How can a helical binder grip a surface where greasy side chains lie among charged ones? This site on a DUF1330 domain-containing protein from Pseudomonadota spreads both kinds across helices, strands and loops. Covering nonpolar atoms is generally favorable, whereas taking water away from a charge is costly unless a partner replaces it.

Target sequence: MSAYVIMFRDSTHDPEGLKTYAELALRAPSAKIELVASSKLGRHRVLEGDTIEAAVILRFPEWEDALEWYESPEYQAARKHRLASGTFRAVLIEGMPAGAGE

Starting minibinder, 90 residues: DESEIEYLKLLERQLIRRMYQLMYILRELKIELEELKKNNGANSPEVREAEKQIESVRKQTWKTFLALEYLDDEVEQEKKKKKKKKKKQQ

Folding the sequences together gives this model.
Amino acid sequence: MSAYVIMFRDSTHDPEGLKTYAELALRAPSAKIELVASSKLGRHRVLEGDTIEAAVILRFPEWEDALEWYESPEYQAARKHRLASGTFRAVLIEGMPAGAGE
Amino acid sequence: DESEIEYLKLLERQLIRRMYQLMYILRELKIELEELKKNNGANSPEVREAEKQIESVRKQTWKTFLALEYLDDEVEQEKKKKKKKKKKQQ
């Protein structure tokens, strides 16, 4: 079953740290990451709660693929810079099975 | 600094266009993969080649997306510098 990472960037206080994050995140295994939605490529509107700066939804073929990416040493090294540079929330959600009547 | 902001916005549009191109290519490759699985079998050389192409496009898409995230921060930094300069000159 597909799996989804939903990530919010709520605020940024160190843009240079996010540059470092982006450079290091390129080293992590990315062959199975599929970008499904991004507030950078489309619109966003906060329906409830505080403002956000950005949001992204990533899809992976399997739950384990998402964990292999997120828990990889390369991504974890990048993640330290992301978390030091701003306020983020992230969740991994297992997707629904494809419809049987395809 | 205004011309730098405009230059960064041009790069941003080019990256966004590249993202949509990659997403279209990925959609078409996934359709082809499903046809190859049905016609040639899931373990066929044709399916393995299509999977490699999909992985390559996913990597390119992620690289382009990370570049967009970096570029957005640069635009915000230049806007903040311009706002601070305007306040000092008042």

All structures and outcomes are computed rather than measured, with each effect judged by comparing how modelled interfaces score. Each variant is made from, and compared with, the best design so far, called the baseline. Residues belong to the binder unless marked as the target's.

What happens with Q77L, in the binder's second helix?

Prediction: The substitution is predicted to boost binding greatly, and it enters the baseline. Glutamine touches only target P15, while leucine also reaches target E16 and K19, probably because it suits the proline ring and the carbon stems of those charged residues. Nearby, Y70 gains contact with target A22 and a hydrogen bond to target E23.

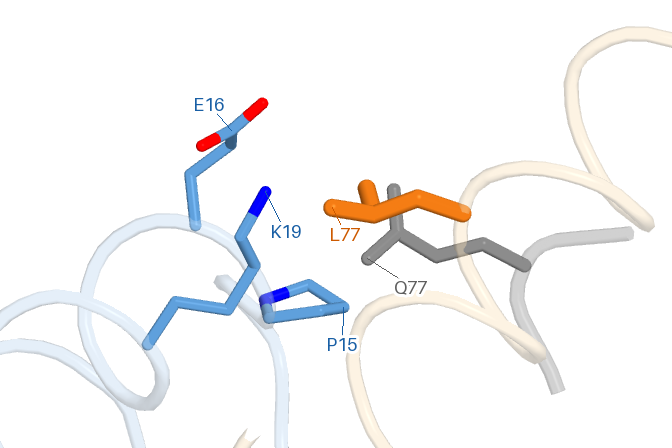
Q77L beside target P15, E16 and K19, with the old side chain gray, the new one orange and target residues blue. The close-ups each come from a single predicted structure, whose polar contacts are dashed; the text goes by what most predictions agree on, which may be fewer bonds.

How do R58A and F65Y, both in the second helix, fare together?

Prediction: This variant scores below the baseline. Alanine keeps contact with target A31 but loses target I33 and the salt bridge to target E34. Tyrosine still rests on target L35 and V56 and adds a hydrogen bond to target S38. The lost bridge is a plausible cause, although the substitutions are not tested separately.

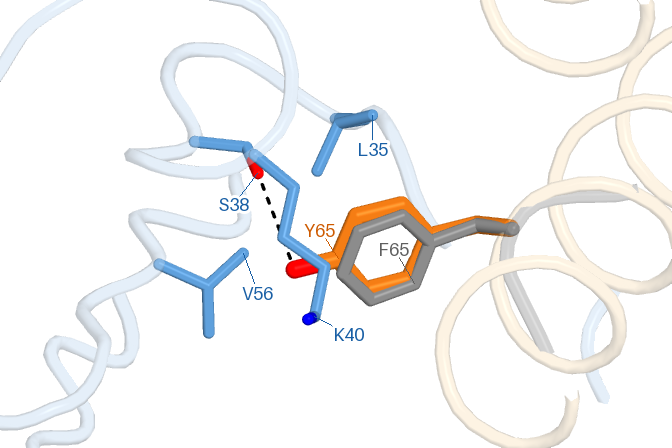
F65Y with target L35, S38, K40 and V56.

What does D72A do, taking a carboxylate off the second helix?

Prediction: Predicted binding is reduced. Aspartate forms a salt bridge with target K40, which the short, neutral alanine hardly reaches. This suggests that the loop lysine is best met with an opposite charge.

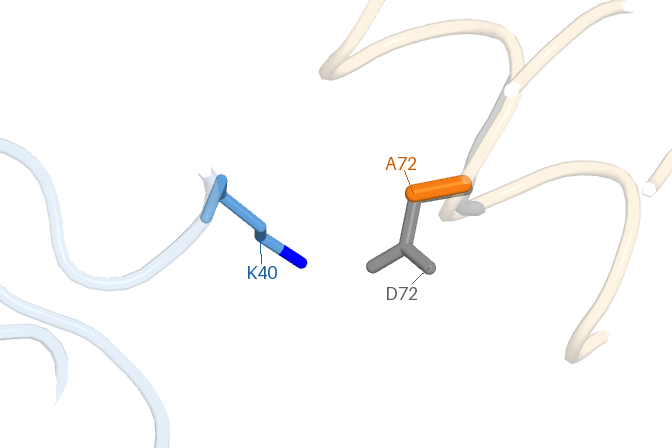
D72A beside target K40.

What follows from K59R and L66M, two conservative substitutions in the second helix?

Prediction: The pair is computed to be favorable, and both join Q77L in the baseline. Arginine lies against target A31 as lysine does, and flexible methionine takes over leucine's contacts with target A25 and L26. The differences appear elsewhere: R58 gains a hydrogen bond to the backbone of target A31 and contact with target K32 and E34, while Y70 loses its hydrogen bond. A better seat against the loop may explain the gain, but this variant cannot assign it to either substitution.

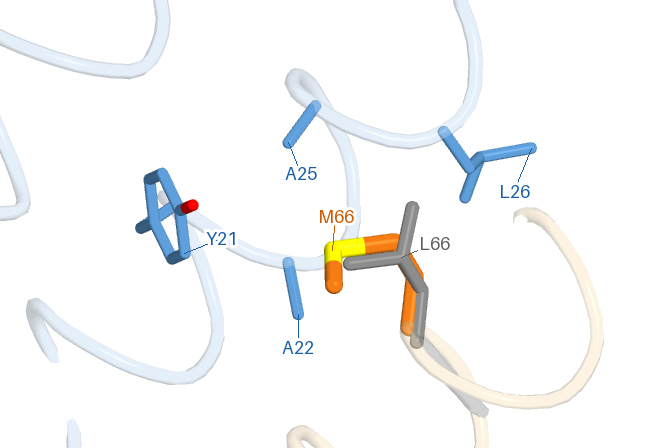
L66M with target Y21, A22, A25 and L26.

Do A50V and E76M, at second-helix positions with no steady target contact, make a difference?

Prediction: Predicted binding is essentially unchanged, so neither is kept. Valine stays clear of the target, while methionine reaches target T12 and P15. Extra contact at the rim apparently need not add anything.

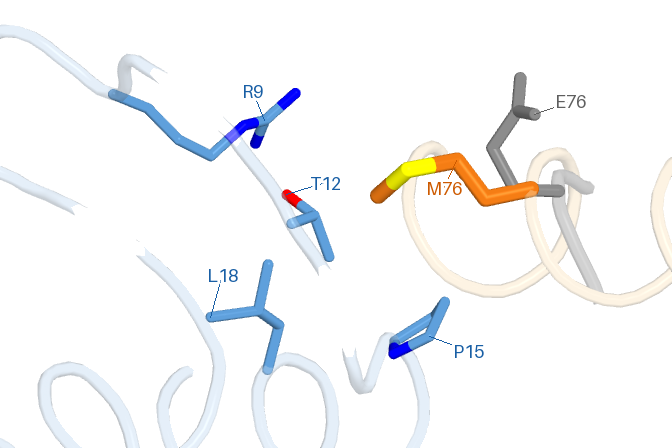
E76M near target R9, T12, P15 and L18.

What if D73G removes a second-helix side chain altogether?

Prediction: The variant scores about level with the baseline, which stays. Aspartate lies against target P15, L18 and K19, and glycine only grazes them. Those contacts may be worth little, or shifts elsewhere, such as M66 reaching target Y21, may compensate.

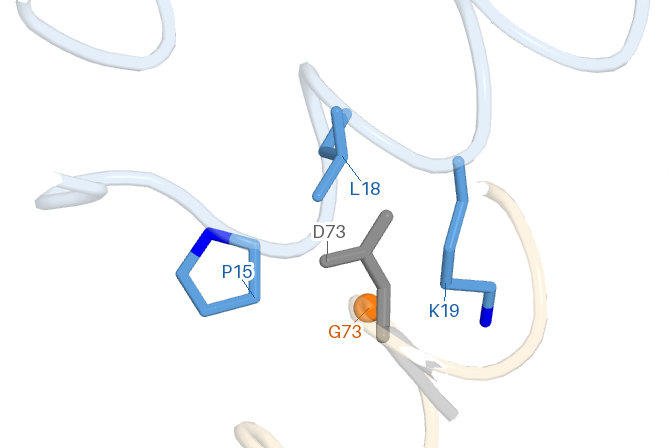
D73G with target P15, L18 and K19.

How does M19Q, in the first helix, compare?

Prediction: It is computed to be roughly neutral and is not carried forward. Glutamine preserves methionine's contact with target L41 and adds target L35. A polar side chain of similar length seems able to cover this patch too.

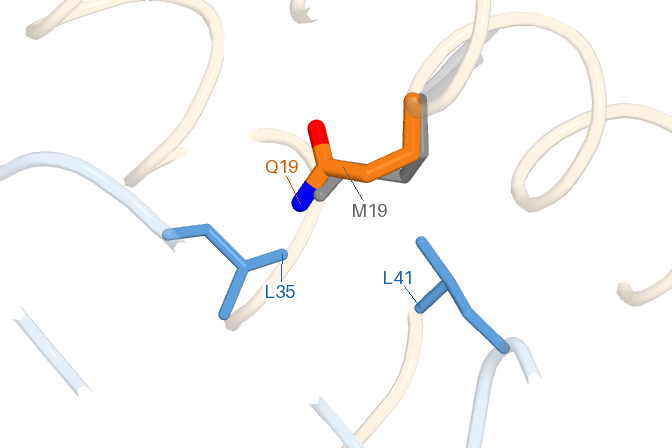
M19Q beside target L35 and L41.

What comes of pairing Y20F in the first helix with D73E in the second?

Prediction: Predicted binding hardly moves, and the baseline stands. Lacking a hydroxyl, phenylalanine loses the hydrogen bond to the backbone of target L41 but still touches that residue. The longer glutamate keeps aspartate's contacts and adds a salt bridge to target R9. The effects could cancel, or both could be small.

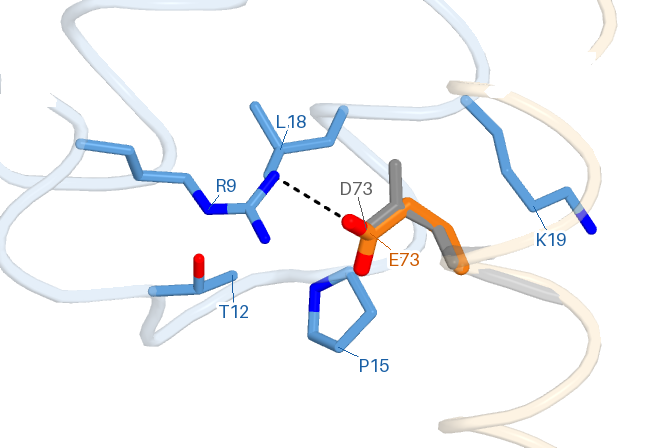
D73E with target R9, T12, P15, L18 and K19.

What happens when K30I and D72F make a charged position in each helix nonpolar?

Prediction: The combination is predicted to diminish binding. Isoleucine removes a positive charge near target R59, but also gives up the salt bridge to target E34 and finds no steady contact. Phenylalanine touches target K40 without pairing with its charge. This agrees with D72A, though either substitution could contribute.

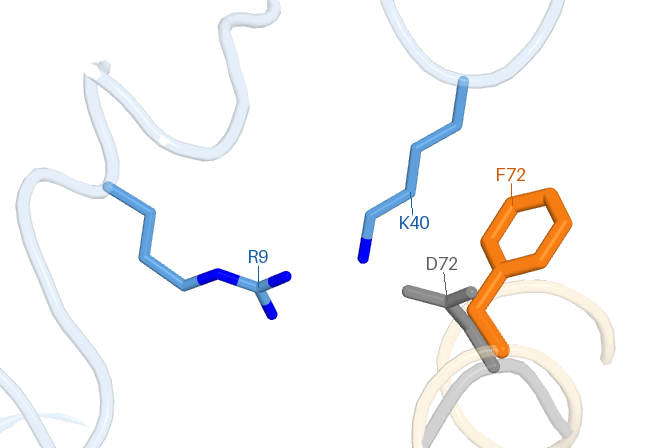
D72F near target R9 and K40.

What about I5L, near the beginning of the first helix?

Prediction: It scores about the same as the baseline and is set aside. Neither isomer makes steady contact with the target, so moving a methyl branch here probably leaves the interface undisturbed.

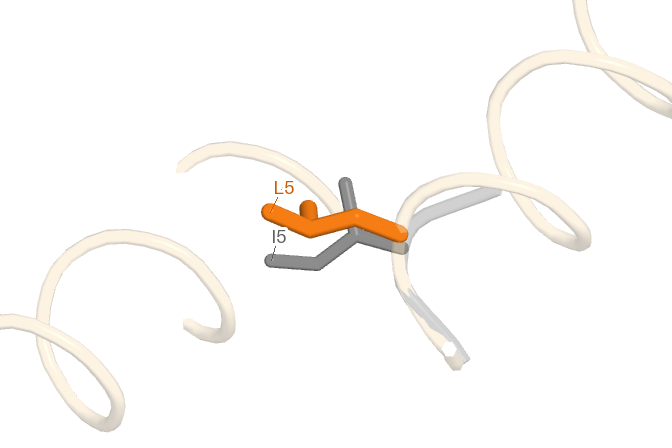
I5L, with no target residue close enough to be drawn.

What does R59K do, restoring the original lysine while M66 remains?

Prediction: The reversal is computed to be unfavorable, so arginine stays. Both side chains touch target A31, and that contact does not explain the difference. However, R58 sits less snugly on target E34, and W62 loses its contact and backbone hydrogen bond with target A25. Arginine may help position its neighbors, and probably contributes to the earlier paired gain.

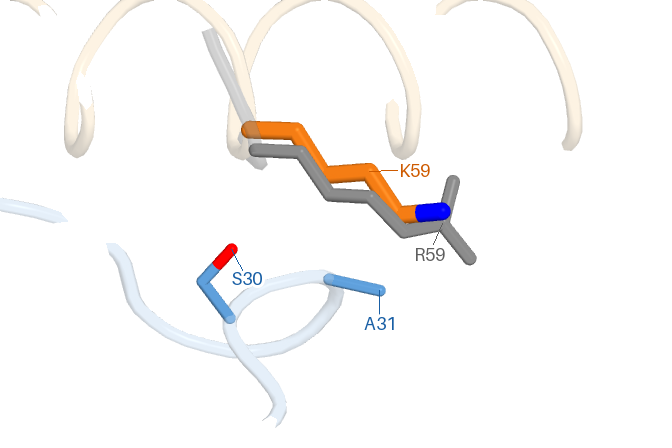
R59K beside target S30 and A31.

How does the design respond to I16M in the first helix plus M66W in the second?

Prediction: Predicted binding is sharply reduced. Position 16 still touches target L41. Tryptophan adds target Y21 and A22 to methionine's contacts, but R58 loses its packing against target A31 and K32, and binder L26 leaves target E34. The bulky ring may lever the binder off the loop, although I16M cannot be ruled out.

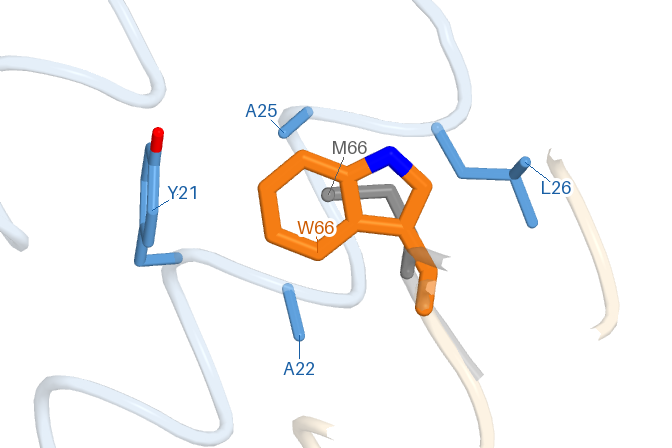
M66W with target Y21, A22, A25 and L26.

What is the effect of R58K together with Y70V, along the second helix?

Prediction: The pair scores below the baseline. Lysine still lies along target A31, K32 and I33, but lacks arginine's backbone hydrogen bond and its salt bridge to target E34. Valine retains target K19 and A22 while losing target E23. Arginine's reach and forked tip may matter beyond its charge, though losing the tyrosine ring could also be costly.

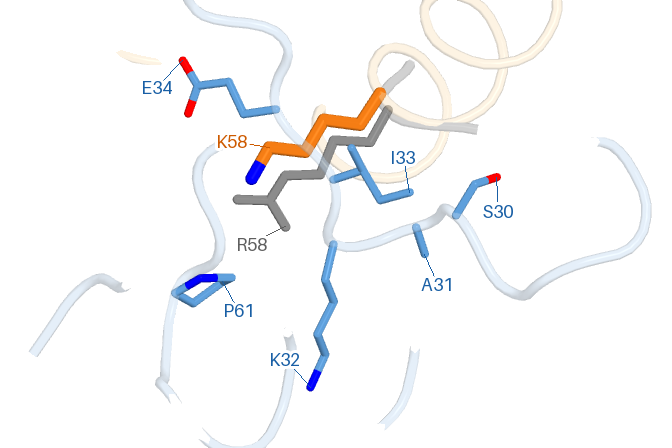
R58K with target S30, A31, K32, I33, E34 and P61.

And R59T with K63M, a turn apart on the second helix?

Prediction: Together they are computed to be about neutral, and neither is adopted. Threonine exchanges arginine's contact with target A31 for a hydrogen bond to target S30. Methionine settles against target L26, which lysine only brushes. Arginine at 59 thus seems replaceable in this setting, perhaps because the new interactions make up for it.

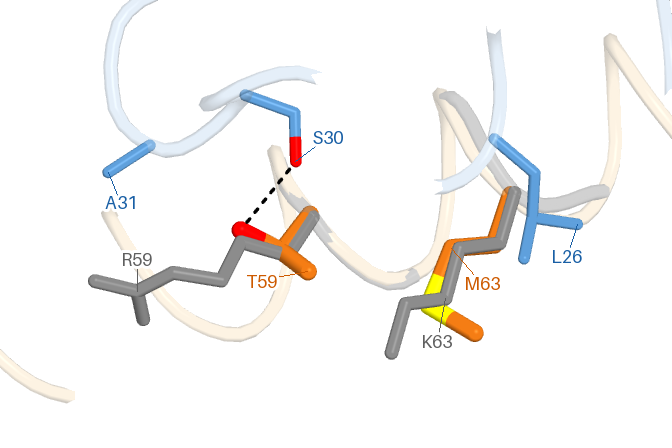
R59T and K63M near target L26, S30 and A31.

What if Y20F is combined with F65D?

Prediction: This variant is predicted to diminish binding. Position 20 again loses its hydrogen bond. Aspartate at 65 abandons the ring's contacts with target L35 and V56 and scarcely reaches target S38, while the bridge from D72 to target K40 also disappears. Since Y20F is tolerated alongside D73E, the likelier cause is a small charged group facing nonpolar strand residues.

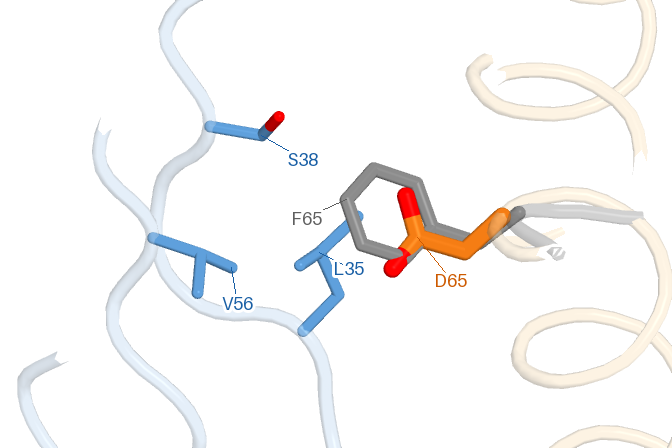
F65D with target L35, S38 and V56.

What does D73E do on its own?

Prediction: Predicted binding is about unchanged, and aspartate stays. Glutamate again bridges to target R9 while touching target P15, L18 and K19. The bridge may add little because E69 already pairs with that arginine. By inference, the hydroxyl of Y20 also matters little in the earlier pair.

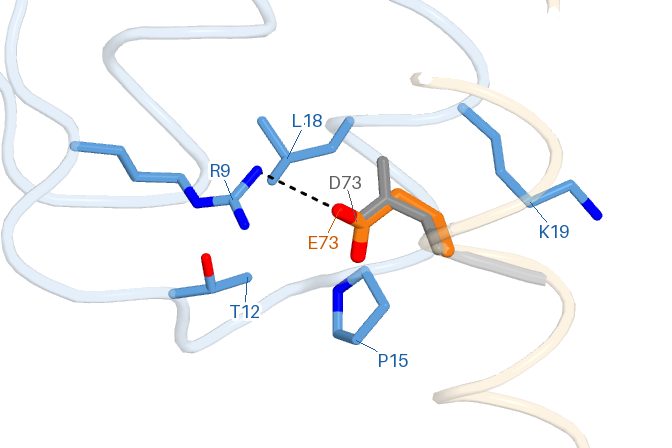
D73E beside target R9, T12, P15, L18 and K19.

The best design overall carries K59R, L66M and Q77L. It scores far above the start, and its interface is predicted with confidence.

Final sequence: DESEIEYLKLLERQLIRRMYQLMYILRELKIELEELKKNNGANSPEVREAEKQIESVRRQTWKTFMALEYLDDEVELEKKKKKKKKKKQQ

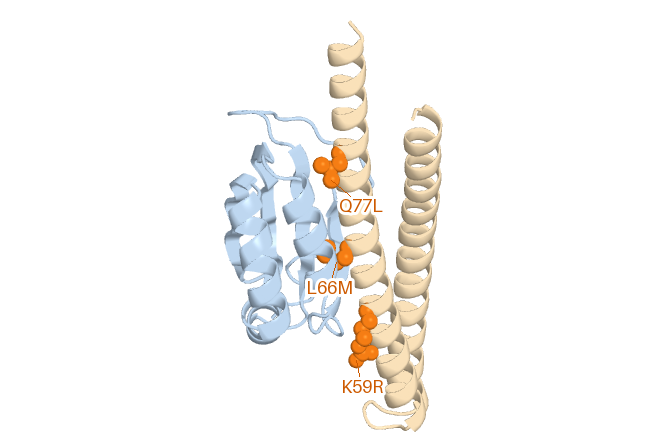
The final complex, with the target pale blue, the binder pale orange and side chains that differ from the start as orange spheres.

For this target, the predictions favor a second helix that combines fitted nonpolar side chains with well-placed charges. The clearest preferences are leucine at 77, against target P15, E16 and K19, and aspartate at 72, opposite target K40. Arginine is favored over lysine at 59, although threonine serves when accompanied by M63. Paired substitutions suggest keeping arginine at 58 for target A31 and E34, a nonpolar ring at 65 for target L35 and V56, and a medium-sized nonpolar residue at 66 for target A25 and L26. W62 and E69 also sit in the modelled interface but are never varied, and Y70 is never varied alone.

The first helix covers target L41, with some latitude at 19 and 20, while position 73 on the second accepts glycine or either acid. The predictions argue against removing the charges at 58 and 72 and, more tentatively, against an acid at 65 or a bulky ring at 66. An added contact or salt bridge does not by itself improve predicted binding.